Scientist: The target is a bacterial DUF6883 domain-containing protein, with this sequence: MPLPNAENAYVPLSKITRYLLSETHSVGRAKARFFRALGFNERHPELLQEALLEVAREGLVRGILETPYGSKYVVDGQLRTPKGELVWIRTIWIVEAGQDQPRLVTAYPREEE
The binder is a 79-residue minibinder, and the first parent sequence is: NEKEYLERILKELIKHAKRLNKMIQSGKFSKETLRDIYEIAKRYVEILKKGEGILSSKKFRRIIEYLEFDLEAIEFLLQ

Structure prediction before any mutation:
């Protein structure tokens, strides 16, 4: 099934610059190496932002976890890179209780099975 | 010998890591299931990291990285 309200999904710019592309973030550093190898960088963070929004719109919900604080969605899809490649990626989105806009929590590449 | 034993263990852990990834990909989640997966993956990462001095291949390191990605994702889902 598709991510509900995916057309209004939101990827905070700080999630991109301070986490997904940050080579100094203790947890996100390994992810930054992957995204930079795909051609993403901090000079054009909007490219990764839009690529992740495309995953929200075109991807497939693989799991939903309901909590008192909101609904968390696992969405798998293909990420379009600046180098013109499509790579499989897993993303996690949250819709906080009382809201309807999905917001990106994290994203990471997956290997083909 | 010791190298052969450790290589056998790694082979089994890789197999289990692939099954874990498939379980996550197959898409039915509960908090109980995710906690079980988390504890298993955490233990595998601990064991594999202790073996890094013996097993230094890039394939071995990449498996650890993917398991750590899964651990972080599950932490977000459980919070």
Where does it sit?

Colleague: Mostly through its third helix, which lies against two target helices, around Y19, V27, A30, K31 and R33, and against strands running from R62 to P109. The end of the binder's first helix, the loop after it and the start of its second helix cover more of the strands, and the target's R110 and E111 lie at the edge. Every structure and every binding outcome here is a computer estimate from predicted interfaces; nothing has been measured.

Scientist: The first mutant carries four edits: I24T, L34F, F69Y and D70E. Does it retain, exceed or fall short of the parent's binding?

Colleague: It falls far short, by prediction. In the parent, F69 packs against the target's A30, K31, F34 and Y108, and D70 hydrogen-bonds to Y108. I24 and L34 only graze R90 and L65. The model can't place the mutant reliably, so there are no new contacts to read. F69Y puts a polar hydroxyl on a packed ring, which may hurt, but four edits arrived together and none can be singled out.

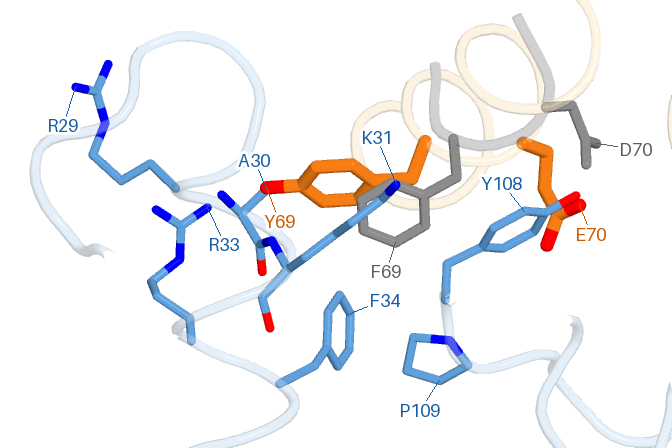
Close-up of F69Y and D70E, laid onto the earlier design's pose, near target residues A30, K31, F34 and Y108; the old side chains are gray, the new ones orange and the target's residues blue. Here and below, any dashes link polar atoms that lie close in one sampled model; a bond that most other predictions lack is treated as absent in the text.

Scientist: So the parent stays. E72L alone, on the third helix: up, down or flat?

Colleague: Down, and by a lot, in the model. E72 hydrogen-bonds to the target's Y19, rests on V27 and forms a salt bridge with K31. With leucine, no dependable pose comes back. A likely reason is that leucine can't answer the lysine's positive charge.

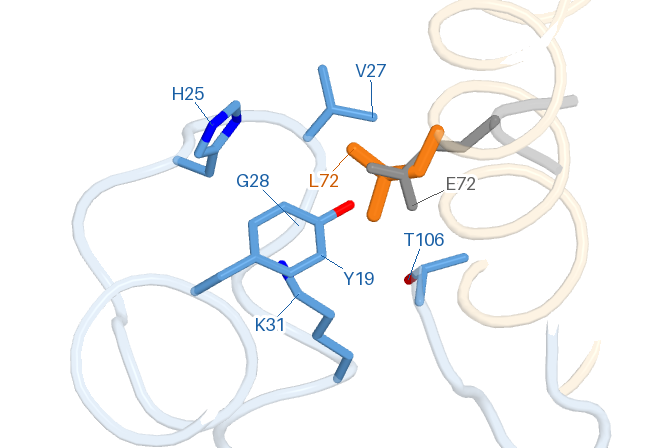
Close-up of E72L with target residues Y19, V27 and K31.

Scientist: The parent is unchanged again, then. Before I put F29Y, F69Y, L77M and L78D on the order sheet together, tell me: do they hurt binding?

Colleague: Yes, predicted binding suffers badly. F29, in the loop after helix 1, covers the target's G63 and V74. L77 packs on K72, V74 and I92, while its backbone hydrogen-bonds to K72. L78 is only a light neighbor of L65 and K72, and F69 has the contacts I described. The mutant's pose is too uncertain to show which were lost. F69Y recurs here, but again in company, so the blame stays shared.

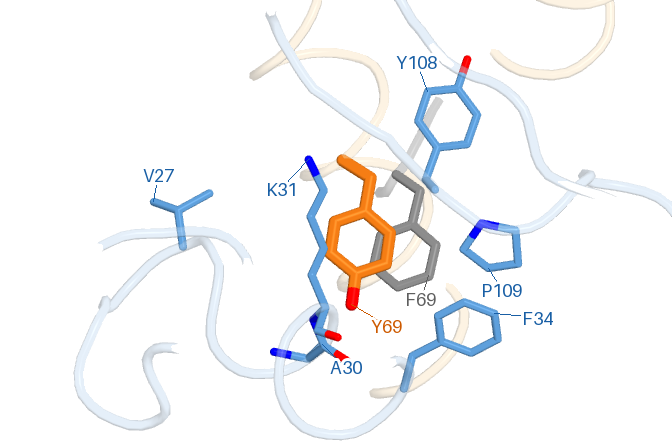
Close-up of F69Y with target residues A30, K31, F34 and Y108.

Scientist: Back to the same parent. Y66I is a single edit near the edge of the site. Does that mutant bind more tightly?

Colleague: No, predicted binding is essentially unchanged. Y66 lies on the target's R110 and E111; I66 lies on P109 and E111 instead. The binder's R62 picks up P109, while its Q25 lets go of R110. My inference is that this edge accepts either an aromatic or an aliphatic side chain, since one set of contacts replaces another. With no gain, the edit isn't carried forward.

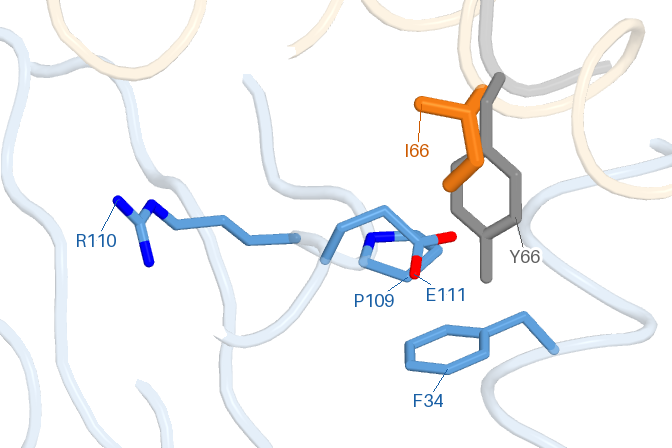
Close-up of Y66I with target residues P109, R110 and E111.

Scientist: I'd like to ask whether F29Y, R62K, E65P and F69Y, made together, are bad news.

Colleague: Very bad news, according to the prediction. The binder's R62 pairs with the target's E111, and its E65 forms a salt bridge with R33. R62K keeps the positive charge, but E65P removes a negative one and puts proline, a poor helix former, within the third helix. That could be the main damage, though the set can't prove it, and no confident complex emerges.

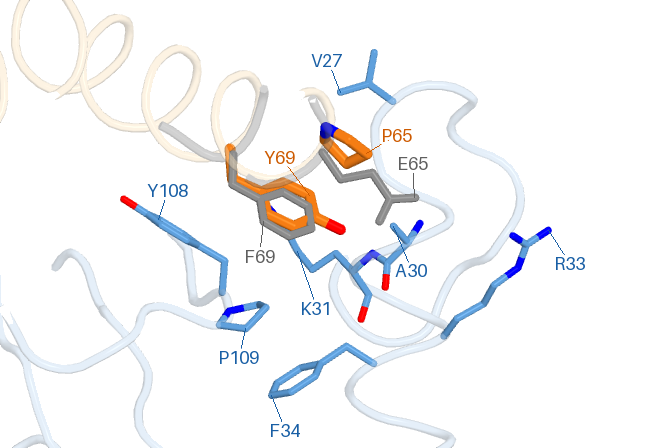
Close-up of F69Y and E65P with target residues A30, K31, R33 and Y108.

Scientist: The parent holds. Next is I24A, F69L, E72R and L77F. Retains, exceeds or falls short?

Colleague: Falls far short, as modelled. E72R replaces the acid that pairs with the target's K31 with a base, so two positive charges would probably repel. F69L also shortens a side chain that packs beside that lysine, and L77F enlarges one that rests on the strands. The interface can't be modelled with confidence, and the edits can't be separated.

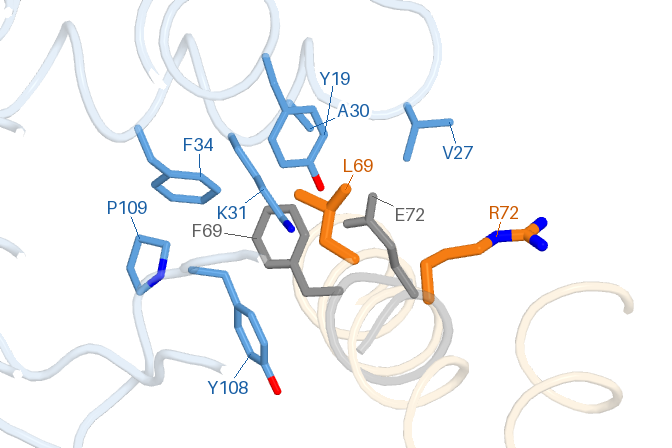
Close-up of F69L and E72R, laid onto the earlier design's pose, with target residues Y19, A30, K31 and Y108.

Scientist: Same parent, one edit: D70W, on the third helix. Up, down or flat?

Colleague: Down, a plain drop in the predictions, though the complex still forms. D70's hydrogen bond to the target's Y108 is gone, and W70 merely brushes that tyrosine. Elsewhere the binder's N21 bonds to R90, I24 reaches R62 and F29 reaches L65, yet these gains don't make up for it. Tryptophan's bulk may simply be poorly used here.

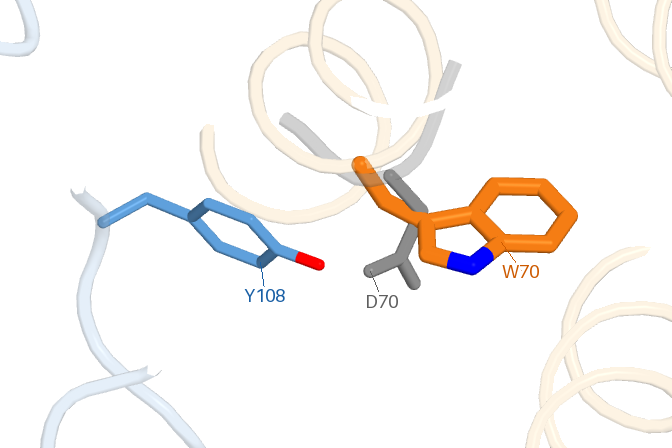
Close-up of D70W with target residue Y108.

Scientist: So D70 stays. Before I put R62H, F69L, E72R and L77V on the order sheet: does the set hurt binding?

Colleague: Yes, severely, by the computed ranking. F69L and E72R appear together again, now with a weaker partner for the target's E111 at position 62 and a smaller side chain at 77. Reversing the charge opposite the target's K31 remains a reasonable suspect, but only a suspect. The predicted pose is again unreliable.

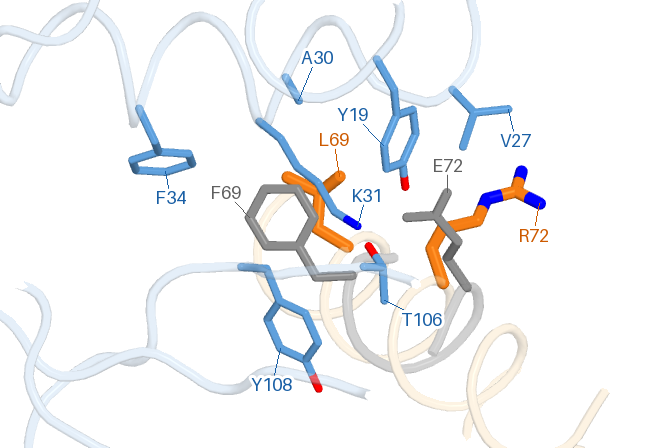
Close-up of F69L and E72R, laid onto the earlier design's pose, with target residues Y19, A30, K31 and Y108.

Scientist: Then let's isolate one of them on the same parent. Does F69L alone bind more tightly?

Colleague: No; predicted binding is far weaker. This single edit is enough to cost the model its confident pose. F69 fills the space among the target's A30, K31, F34 and Y108, and leucine, being shorter and lacking the ring, probably fills it less well. F69L could therefore have sunk the two earlier sets that carried it, whatever their other edits did.

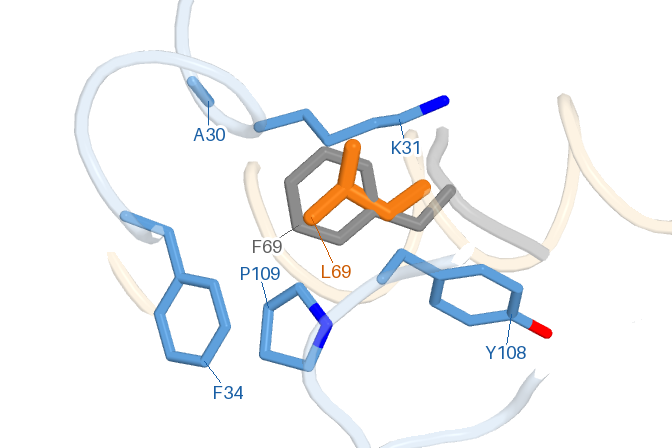
Close-up of F69L with target residues A30, K31, F34 and Y108.

Scientist: F69 stays. Are L34Y, Y66H, E72D and L78Y bad news as a set?

Colleague: Yes, seriously bad news in the prediction. L34 and L78 touch the target only lightly, and position 66 already accepted isoleucine. E72D keeps the negative charge but is one carbon shorter, so it may not reach the target's Y19 and K31 as E72 does. That's a guess, since the mutant has no trustworthy pose and the edits came together.

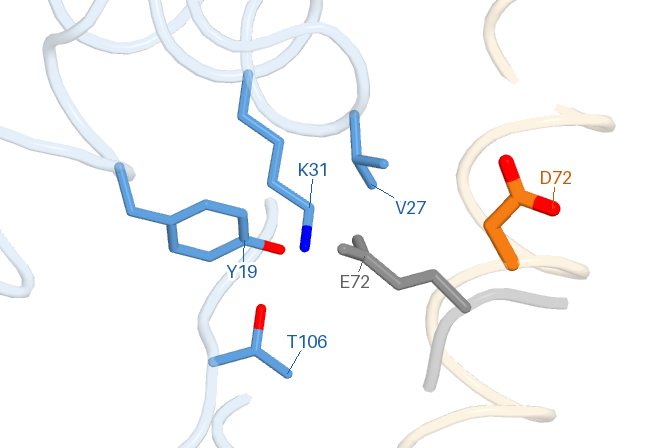
Close-up of E72D, laid onto the earlier design's pose, with target residues Y19, V27 and K31.

Scientist: Still the original parent. Q25D sits near the end of the first helix. Retains, exceeds or falls short?

Colleague: It exceeds the parent, by a clear predicted margin. Q25 only packs on the target's R110, whereas D25 forms salt bridges with both R90 and R110. The binder's F29 also gains L65. One cost is that D25 lies close to the target's D76, a like charge. The two arginines presumably outweigh it. Q25D joins the parent sequence.

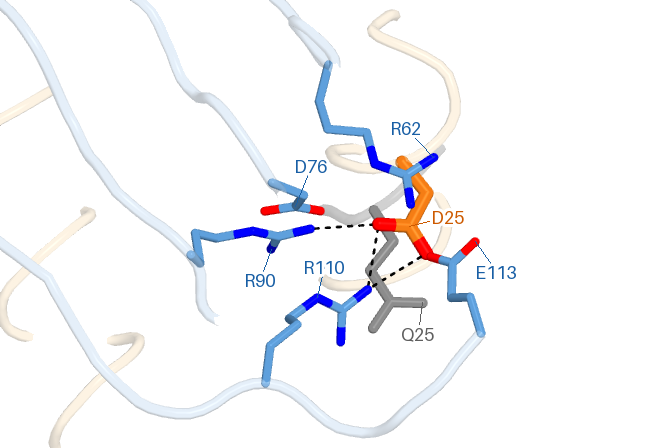
Close-up of Q25D with target residues D76, R90 and R110.

Scientist: With D25 in place, A73I on the third helix: up, down or flat?

Colleague: Down, with a large predicted loss. A73 is a small residue packed on the target's Y108. Isoleucine is much bulkier and branched, so it probably crowds that spot, and the model finds no firm pose.

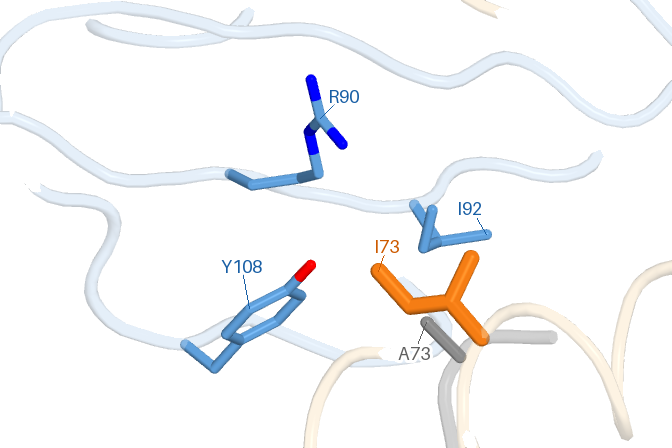
Close-up of A73I with target residues R90, I92 and Y108.

Scientist: A73 stays, as does D25. Do K31R, E65D, F69I and E72L, all together, hurt binding?

Colleague: Yes, they hurt it heavily in the prediction. E72L failed alone on the earlier parent, and losing the acid beside the target's K31 could explain this result too. The binder's own K31 lies lightly near L65 and T67, and K31R and E65D both preserve charge. F69I trades the ring for a branched chain, but with no reliable pose its share is unknown.

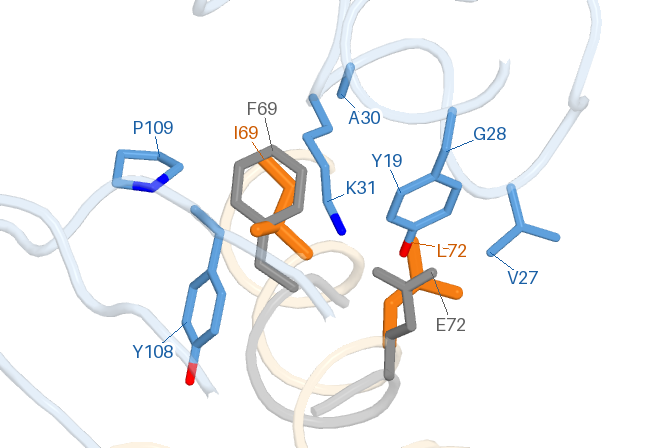
Close-up of F69I and E72L with target residues Y19, V27, A30, K31 and Y108.

Scientist: The parent is as before. Does the mutant with G27D, L34Y, E65S and F69L bind more tightly?

Colleague: No; it is predicted to bind far more weakly. F69L was enough to do this by itself before D25 arrived, so it is the likeliest contributor. E65S also gives up the charge that pairs with the target's R33, and G27D changes a loop residue that only skims R62 and G63. Their separate effects stay hidden.

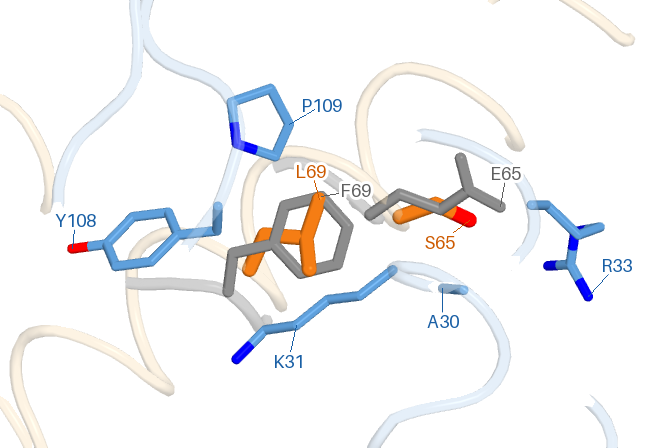
Close-up of F69L and E65S, laid onto the earlier design's pose, with target residues A30, K31, R33 and Y108.

Scientist: Are S30F, A73I, L77Q and Q79N bad news on that parent?

Colleague: Yes, very bad news, as computed. A73I already failed alone on this same parent, so it could account for the loss. L77Q also places a polar side chain where leucine packs on the target's L65, K72, V74 and I92. Q79 holds K72 through its backbone, so the Q79N side chain needn't break that bond directly. No settled complex is predicted.

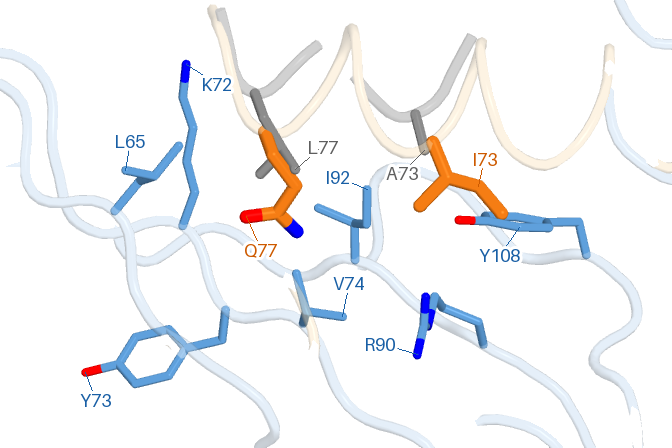
Close-up of L77Q and A73I, laid onto the earlier design's pose, with target residues L65, K72, V74, I92 and Y108.

Scientist: Position 69 again, on the D25 parent: F69M alone. Retains, exceeds or falls short?

Colleague: Exceeds it, a plain gain by prediction. M69 keeps all of F69's neighbors on the target: A30, K31, Y108 and P109. The binder's N21 gains R110 and E72 gains Y19, while D70 loses its bond to Y108 and L77 its packing on K72. Methionine is longer and more flexible than leucine, which may be why it can stand in for the ring. F69M joins Q25D in the parent.

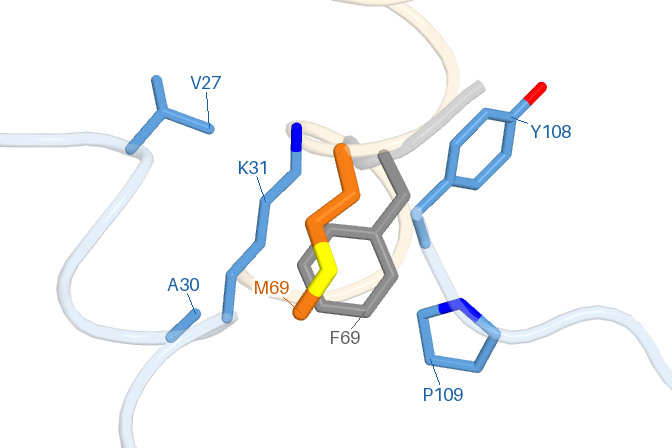
Close-up of F69M with target residues A30, K31, Y108 and P109.

Scientist: On that parent, L77F alone: up, down or flat?

Colleague: Down, a plain predicted loss, and the contacts don't explain it. F77 touches more of the target than L77 did, adding G63, I64 and K72 to L65 and V74, though it gives up I92. D70 even regains its hydrogen bond to Y108. The binder's I24 loses R90, which seems a small price. More contact evidently isn't always better in these predictions.

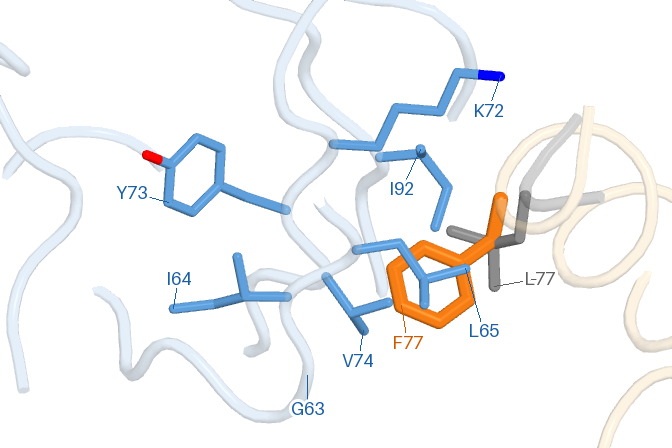
Close-up of L77F with target residues G63, I64, L65, K72, V74 and I92.

Scientist: So L77 stays for now. Before I order D70A, A73G, F76K and L77F as one mutant: does the set hurt?

Colleague: No, it's predicted to help, by a plain margin. F77 now packs on I64, L65, K72, V74 and I92. K76 keeps F76's contacts with V105 and T106, adds Y19, and still bonds to K72 through its backbone. A70 rests on Y108, G73 barely meets it, and M69 lets go of it. L77F lost when alone, so its partners must change the balance, perhaps because the smaller residues at 70 and 73 leave more room. Which partner matters isn't isolated. All four edits enter the parent.

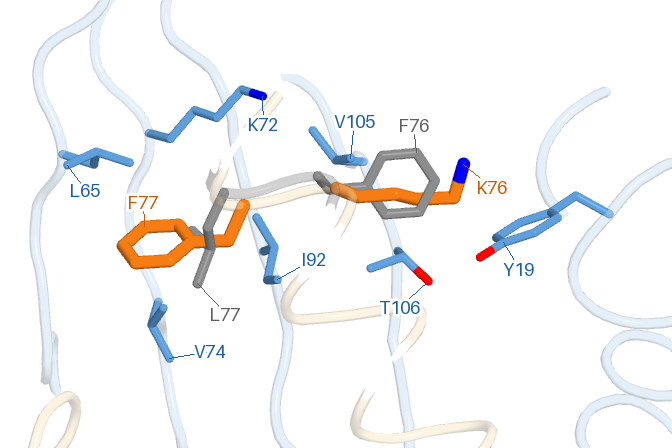
Close-up of L77F and F76K with target residues Y19, L65, K72, V74, I92, V105 and T106.

Scientist: Which design finishes best?

Colleague: This last one, carrying Q25D, F69M, D70A, A73G, F76K and L77F. It is predicted to be far better than the starting design, with a confident interface, though whether it really binds is unknown. Its sequence is: NEKEYLERILKELIKHAKRLNKMIDSGKFSKETLRDIYEIAKRYVEILKKGEGILSSKKFRRIIEYLEMALEGIEKFLQ

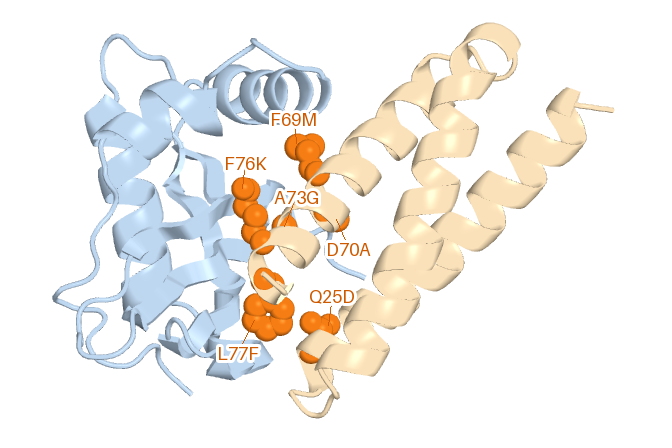
The whole final complex, with the target pale blue, the binder pale orange and the side chains that differ from the start shown as orange spheres.

Scientist: What does this target want from a binder, then?

Colleague: The predictions favor a third helix that carries most of the interface. At 72, keep glutamate for the target's K31 and Y19: leucine failed alone, and aspartate and arginine only in failed sets. At 69, use a long, flexible methionine; phenylalanine works less well, leucine fails alone, and tyrosine and isoleucine are unproven because they failed only in company. At 73, stay small and avoid isoleucine.

At 77, a large hydrophobic side chain suits the strands, but phenylalanine paid off only alongside the edits at 70, 73 and 76. At 70, avoid tryptophan. Alanine there and lysine at 76 belong to a winning set, so their individual worth is open. Glutamate at 65 pairs with the target's R33, and every set that changed it failed, though never by that edit alone. Position 66 is tolerant, taking tyrosine or isoleucine.

From the first helix, an acid at 25 is favored to meet R90 and R110, despite the nearby D76. Above all, match the target's positive charges with acids, and don't count on extra bulk or extra contacts to improve binding.